# Shaping a minibinder against DarP

Our target was the dual-action ribosomal maturation protein DarP from Actinobacillus pleuropneumoniae serotype 5b.

Target sequence: MAKKRSKNEIDWTDEEEEIIWVSKSEIKRDSEHLKKLGAELIELTPQNLEKIPLDDDLKDAIRQAQSFKLEARRRQIQFIGKLLRNRDPEPIQEALDKVKNRHNQQQALLHKLELVRDQLVNMGDSSLEHLLTEHPQLDRQHLRNLIRGAQKEREANKPPKNYREIFQYLKTEIAE

Starting binder: MTMSDVLARAQAIVYEAYRAGGKEPWADVYRRALRVLEENAVGDTEEISEAFDEFFDAFAELIALDRERRARQ

This is the structural model for those sequences.
Amino acid sequence: MAKKRSKNEIDWTDEEEEIIWVSKSEIKRDSEHLKKLGAELIELTPQNLEKIPLDDDLKDAIRQAQSFKLEARRRQIQFIGKLLRNRDPEPIQEALDKVKNRHNQQQALLHKLELVRDQLVNMGDSSLEHLLTEHPQLDRQHLRNLIRGAQKEREANKPPKNYREIFQYLKTEIAE
Amino acid sequence: MTMSDVLARAQAIVYEAYRAGGKEPWADVYRRALRVLEENAVGDTEEISEAFDEFFDAFAELIALDRERRARQ
Repeated sequence: MAKKRSKNEIDWTDEEEEIIWVSKSEIKRDSEHLKKLGAELIELTPQNLEKIPLDDDLKDAIRQAQSFKLEARRRQIQFIGKLLRNRDPEPIQEALDKVKNRHNQQQALLHKLELVRDQLVNMGDSSLEHLLTEHPQLDRQHLRNLIRGAQKEREANKPPKNYREIFQYLKTEIAE
Repeated sequence: MTMSDVLARAQAIVYEAYRAGGKEPWADVYRRALRVLEENAVGDTEEISEAFDEFFDAFAELIALDRERRARQ
């Protein structure tokens, strides 16, 4: 039991046995949790959906929901929530959490690479040598050429072609 | 005809498919039964919403029973 009781409940009784009473409101709240899980599953890419341990019936219902709009989509989410009650939701939730955590880690890496690009352009060779130490697969000569090009573009107030190419190169070689 | 009558008709479609051995794809049974609810909905918003909720409960239970039946075979 994870929740404290309010003073309006008989939490001061000597009863050691836990009596579970499920009200209509509690049933609806549990259904809302599973509807939320279903709604999150609908938003996954096909690649990420494959990582979730789903049987064929549940997979089919989710795929149908992805093609629906408005009222049909809302009703399909309700149905998916009911289907989830007949399975153990824990493995599904765990896999969903892993997919979401990987997405957040990827976004953090991309932001870090933007900062690295700015350091390379502003600080030059010392920043480049540090980066190459941590990522020896990177082409020193190619990066140096892009960095010099980005500096010239900025000084001449030209479109930042080389500046953008530094990020794309780092993303390709480091973030994959 | 009442919303309860409409619900009973939609549920009968699902029960008949289950009793016939569950050979029809559940997506097709679902669409056919859901159409009955959508096309014949009567009553206030709460009555209609409760009928859809009860239908989804019943449908999900029958799918679970069908999975149990198939697993024993």

Nothing here was measured; every structure and outcome was computed.

## The face against target Arg75, Phe79 and Lys82

The first step put aspartate in place of binder Tyr30, tryptophan in place of Glu38 and glutamate in place of Asp57. On the target, the original residues touched Gln76 and Phe79, Arg75, and Lys82 and Arg85, respectively. For this variant, predicted binding strength shrank sharply. No reliable pose emerged, so we couldn't apportion blame.

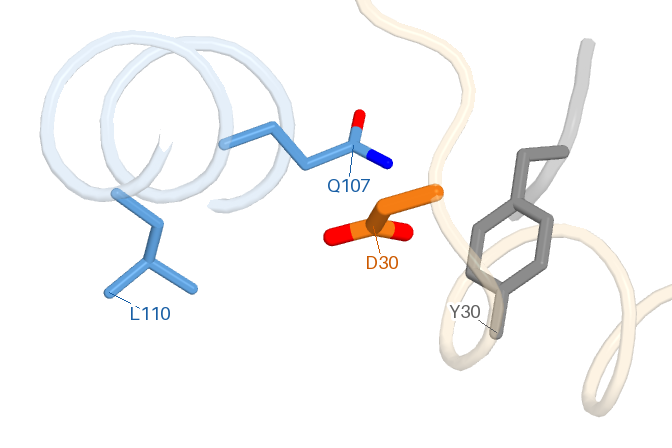
Aspartate in place of Tyr30, with target Gln107 and Leu110; old side chains are gray, new ones orange and target residues blue. In every panel, a dashed line is a polar contact in that particular model; the text goes by what most predictions agree on, which may be fewer bonds.

Next came tyrosine in place of Phe52, tryptophan in place of Phe56 and glutamine in place of Arg67. Both phenylalanines lay against target Arg75, and the arginine paired with target Asp55. Compared with the incumbent, still our starting design, this binder showed a large loss of predicted affinity. Its placement was uncertain; perhaps tryptophan crowded the interface.

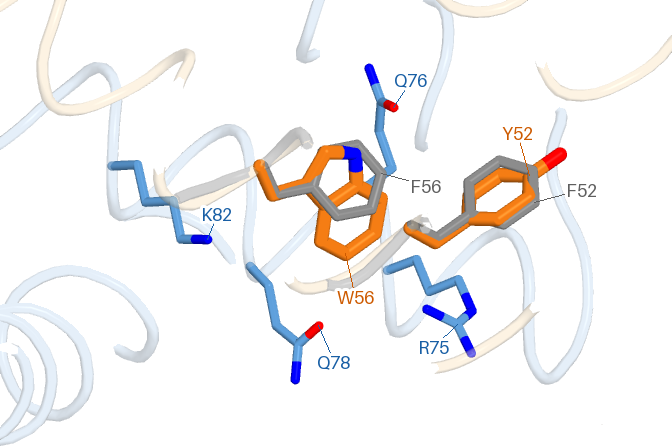
Tryptophan at 56 and tyrosine at 52, with target Arg75, Gln76, Gln78 and Lys82.

Step three tried glutamate in place of Phe52, tryptophan in place of Asp57 and asparagine in place of Ala64, whose target partners included Arg75, Lys82 and Asn86, respectively. Modelled binding afterwards was far weaker, with no dependable pose. Giving up ring packing and salt bridges together may have been too costly.

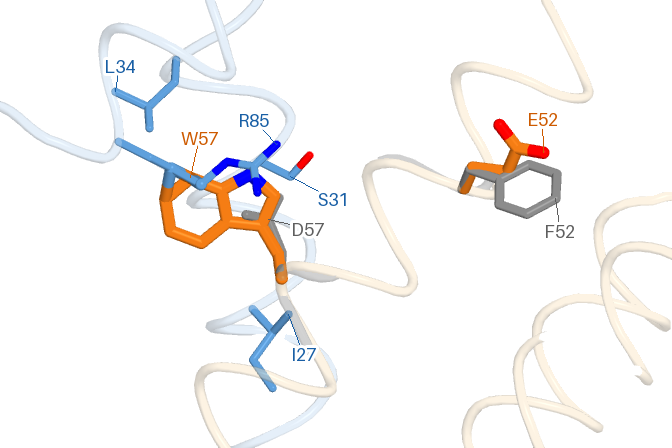
Tryptophan at 57 and glutamate at 52, with target Ile27, Ser31, Leu34 and Arg85.

Then came a single mutation, tyrosine in place of Phe56, which nestled among target Arg75, Gln78, Phe79 and Lys82. Predicted binding strength shrank. The new ring kept those partners except Gln78, while binder Trp26 and Ala27 reached target Asp57 and Asp60. The hydroxyl may have fitted awkwardly in this background, though the contacts didn't settle it.

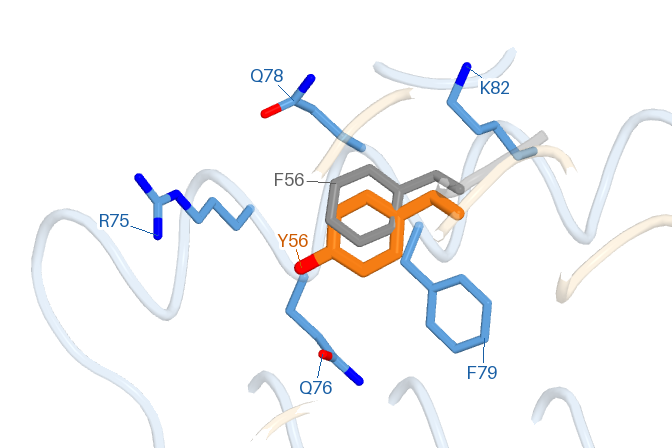
Tyrosine in place of Phe56, with target Arg75, Gln78, Phe79 and Lys82.

Step five put glutamine in place of Phe56, lysine in place of Asp57 and glutamate in place of Phe59. Both rings touched target Phe79; the aspartate paired with target Lys82 and Arg85. Against the incumbent, computed affinity fell steeply. No trustworthy pose remained, plausibly because hydrophobic packing was removed and an attractive charge reversed.

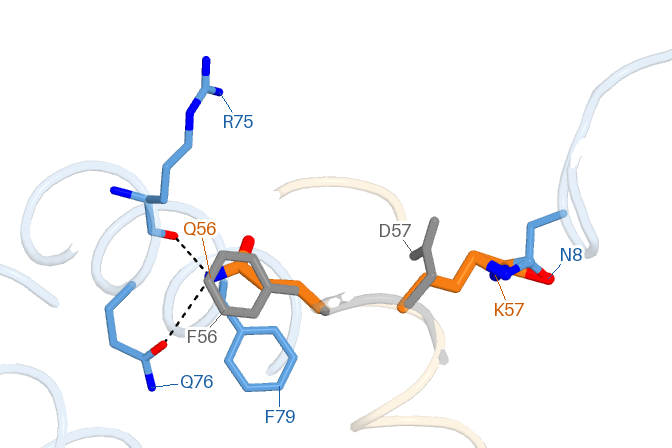
Glutamine at 56 and lysine at 57, with target Asn8, Arg75, Gln76 and Phe79.

What about glutamine in place of both Phe52 and Asp57, with tyrosine in place of Arg67? The originals met target Arg75, Lys82 and Asp55, respectively. Predicted binding was much weaker. The binder couldn't be placed with confidence, perhaps for want of those salt bridges and that ring.

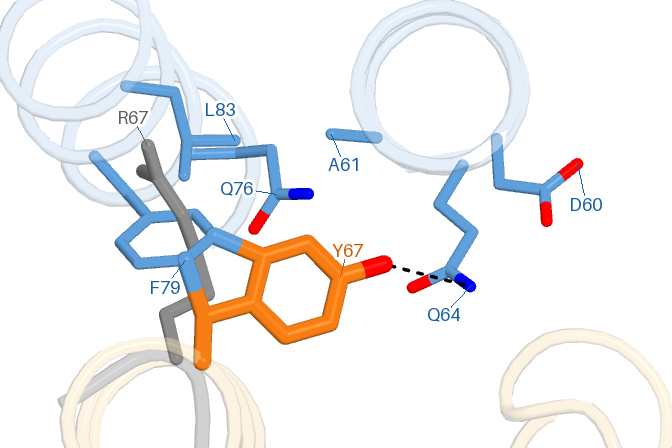
Tyrosine in place of Arg67, with target Asp60, Gln64, Phe79 and Leu83.

Step seven tested only tyrosine in place of Asp53, which formed a salt bridge with target Lys82. For this variant, modelled binding strength shrank. The pose was unresolved, but losing an acid beside this basic patch probably mattered.

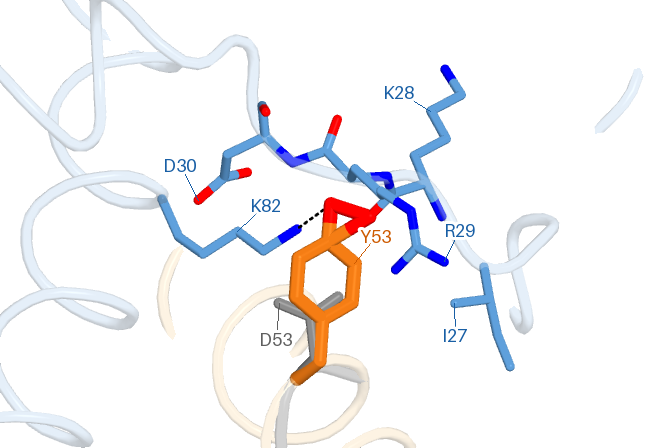
Tyrosine in place of Asp53, with target Ile27, Lys28, Arg29, Asp30 and Lys82.

## Around target Gln76 and Phe79

Step eight combined glutamine in place of Tyr30, arginine in place of Glu50 and tyrosine in place of Phe56. Tyr30 hydrogen-bonded to target Gln76 and, like Phe56, touched target Phe79; Glu50 had no regular partner. Compared with the incumbent, this binder showed a large gain in predicted affinity, and we carried all three mutations forward.

Gln30 kept the hydrogen bond without the ring packing, Arg50 made no lasting contact, and Tyr56 met target Arg75, Phe79 and Lys82. Since Tyr56 alone had hurt, the benefit presumably involved the slimmer residue at 30, the charge at 50, or the combination.

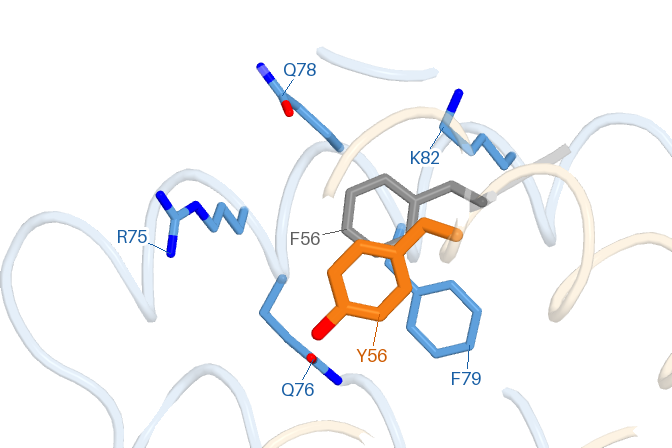
Tyrosine in place of Phe56, with target Arg75, Gln76, Phe79 and Lys82.

On that background came asparagine in place of Trp26, tyrosine in place of Phe52 and valine in place of Tyr56. The tryptophan grazed target Asp57; the other rings leaned on target Arg75. Computed binding was far weaker, without a credible pose. Short, branched valine possibly couldn't cover the surface a ring had.

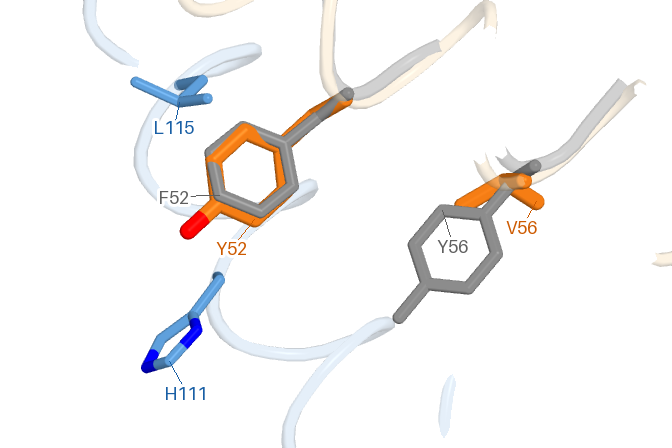
Valine at 56 and tyrosine at 52, with target His111 and Leu115.

Step ten was simply tyrosine in place of Phe59, which rested on target Phe79. Predicted binding strength shrank dramatically, and the pose became unreliable. Only a hydroxyl had been added, suggesting a snug, nonpolar site with no room or partner for it.

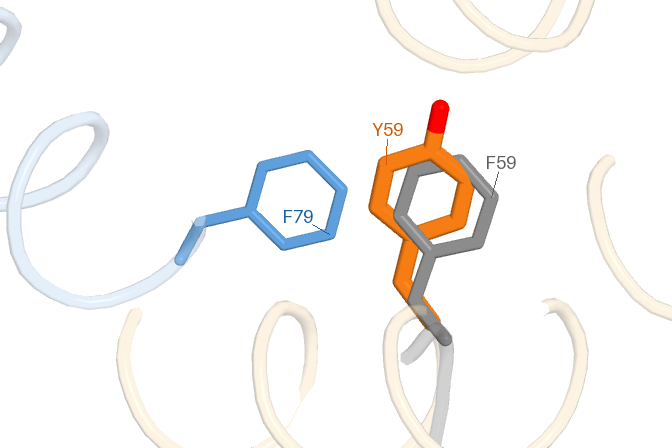
Tyrosine in place of Phe59, with target Phe79.

## Along the binder's third helix

Next we had threonine in place of Ile48, methionine in place of Phe52 and serine in place of Asp66. Ile48 brushed target Arg75, Phe52 pressed against it, and Asp66 had no consistent partner. Relative to the incumbent, predicted affinity was essentially unchanged, and nothing was kept. Met52 still lay against that arginine and binder Ser49 gained a hydrogen bond to it, so a ring seemed optional here.

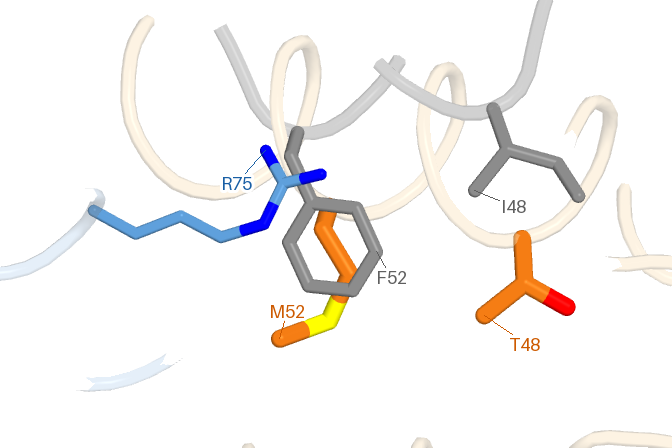
Methionine at 52 and threonine at 48, with target Arg75.

Step twelve put arginine in place of Phe52, and leucine in place of both Ala58 and Arg67. Phe52 touched target Arg75, Ala58 had no steady partner, and Arg67 met target Asp55 and Arg87. Modelled binding was weaker. Leu58 reached target Ile10, but Leu67 merely skimmed target Asn86 and Arg87, and Arg52 sat against target Arg75. Charge repulsion and the missing salt bridge were both plausible costs.

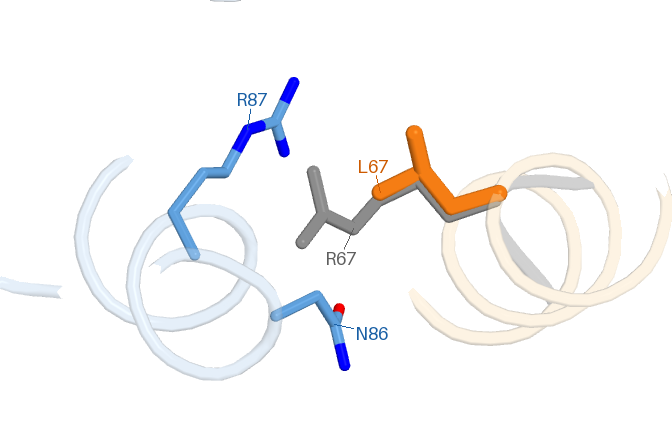
Leucine in place of Arg67, with target Asn86 and Arg87.

Then came methionine in place of Phe52, leucine in place of Phe59 and glutamine in place of Arg67, partners of target Arg75, Phe79 and Asp55. Predicted binding strength persisted at about the same level, and the incumbent stayed. Met52 and Leu59 preserved the packing, while Gln67 lost the salt bridge. New contacts from binder Tyr15 and Arg19 to target Trp12 may have compensated.

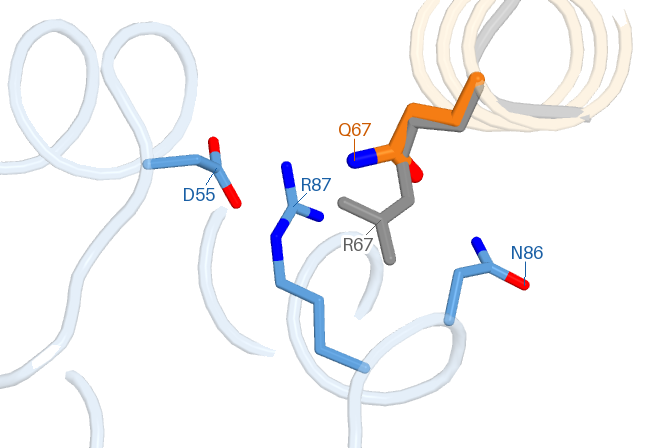
Glutamine in place of Arg67, with target Asp55, Asn86 and Arg87.

Step fourteen brought serine in place of Asp44, tyrosine in place of Phe52 and leucine in place of Ala58. Only Phe52 consistently touched the target, at Arg75. Against the incumbent, this binder showed a slight gain in predicted affinity, and took over. Tyr52 kept the same partner and the others stayed clear, so the contacts didn't explain the gain.

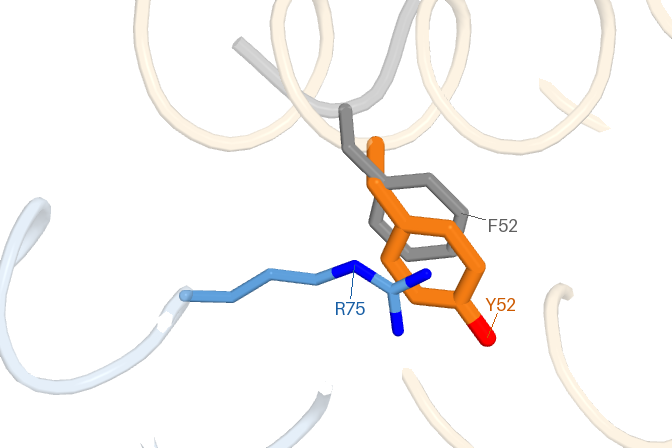
Tyrosine in place of Phe52, with target Arg75.

Step fifteen isolated leucine in place of Phe59, the neighbor of target Phe79. Computed binding was slightly stronger, and the mutation joined the incumbent. Leucine retained that contact, perhaps fitting more easily while staying nonpolar.

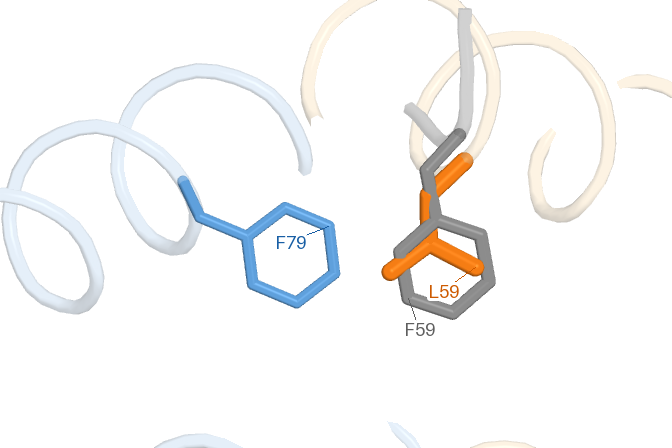
Leucine in place of Phe59, with target Phe79.

## The binder's second helix and its neighbors

Step sixteen tried tryptophan in place of both Gln30 and Tyr52, with tyrosine in place of Arg67. The originals engaged target Gln76, Arg75 and Asp55, respectively. Predicted binding strength shrank greatly. Trp30 hydrogen-bonded to target Gln64, and Tyr67 to target Asp55, Asp57 and Arg87. But the pose moved, and binder Ala60 and Ile63 lost their hold on target Phe79. The added bulk may have pried the hydrophobic center apart.

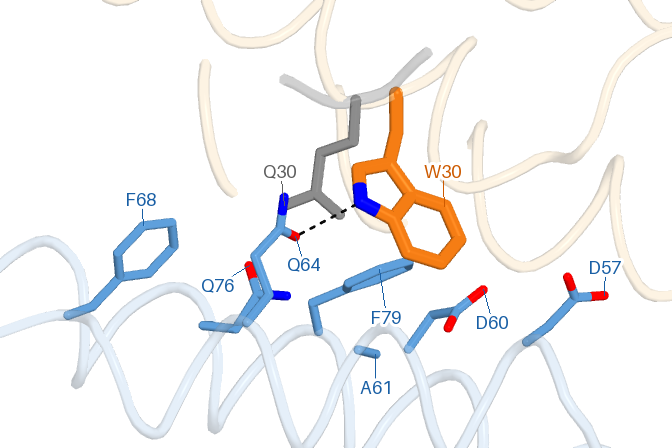
Tryptophan in place of Gln30, with target Asp60, Ala61, Gln64, Gln76 and Phe79.

Next came leucine in place of Ile13, serine in place of Pro25 and methionine in place of Tyr52. Only the tyrosine had a regular target partner, Arg75. Compared with the incumbent, which we retained, modelled affinity hardly changed. Met52 held that contact, joined by binder Ser49 and Asp53, while binder Ala64 left target Asn86. Gains and losses may have balanced.

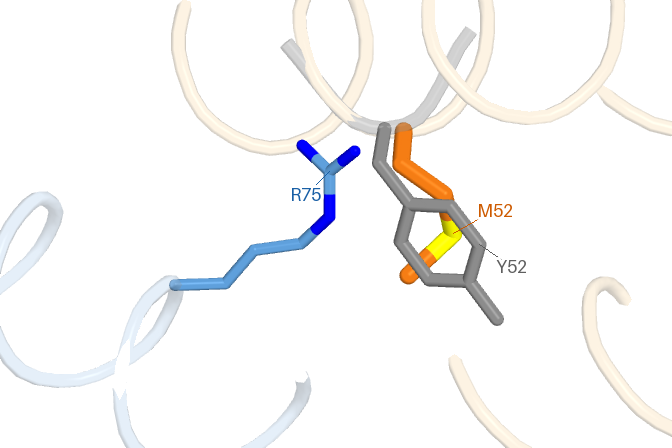
Methionine in place of Tyr52, with target Arg75.

Step eighteen put lysine in place of Ala27, and methionine in place of both Tyr56 and Leu59. The alanine touched target Asp60 and the others target Phe79, with the tyrosine also on target Arg75. Predicted binding was weaker. The binder shifted, and Met56 traded target Arg75 for Lys82, while Lys27 and Met59 kept their partners. Flexible methionines may have anchored the center less firmly.

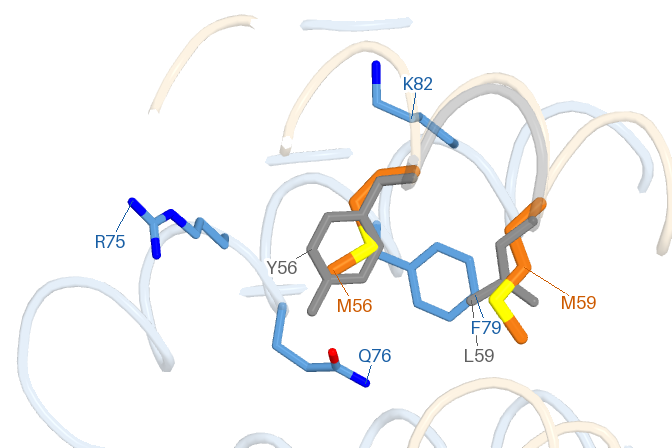
Methionines at 56 and 59, with target Arg75, Gln76, Phe79 and Lys82.

## The interface as a whole

The best design came from step fifteen and was predicted to bind far better than the start. It carried Gln30, Ser44, Arg50, Tyr52, Tyr56, Leu58 and Leu59.

Final binder: MTMSDVLARAQAIVYEAYRAGGKEPWADVQRRALRVLEENAVGSTEEISRAYDEFYDLLAELIALDRERRARQ

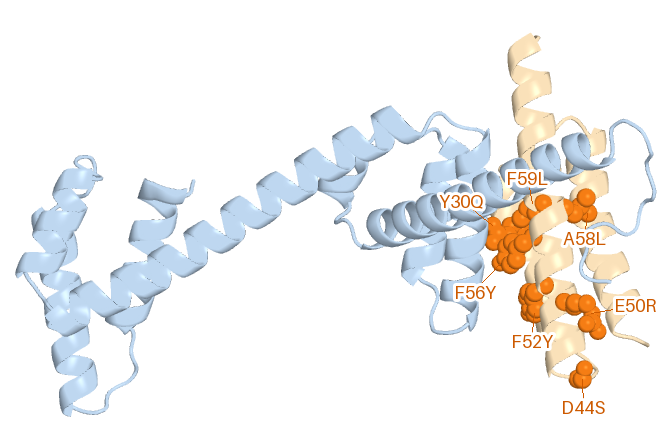
The final complex, with the target pale blue, the binder pale orange and side chains that differ from the start as orange spheres.

So what did this target want? The predictions favored close packing around its Phe79: an aromatic ring at binder position 56, leucine or phenylalanine at 59, and Ala60 and Ile63 alongside, although those two were never varied. Against target Arg75, position 52 accepted tyrosine, phenylalanine or methionine.

Around that center, the favored design had glutamine at 30 hydrogen-bonding to target Gln76, aspartate at 57 pairing with target Lys82, and arginine at 67 pairing with target Asp55, though one variant managed without that last bridge.

The predictions argued most directly against tyrosine at 59 or 53. With less certainty, because the mutations came in groups, they also disfavored a charge at 52, losing the ring at 56, and tryptophan at 30, 52 or 56.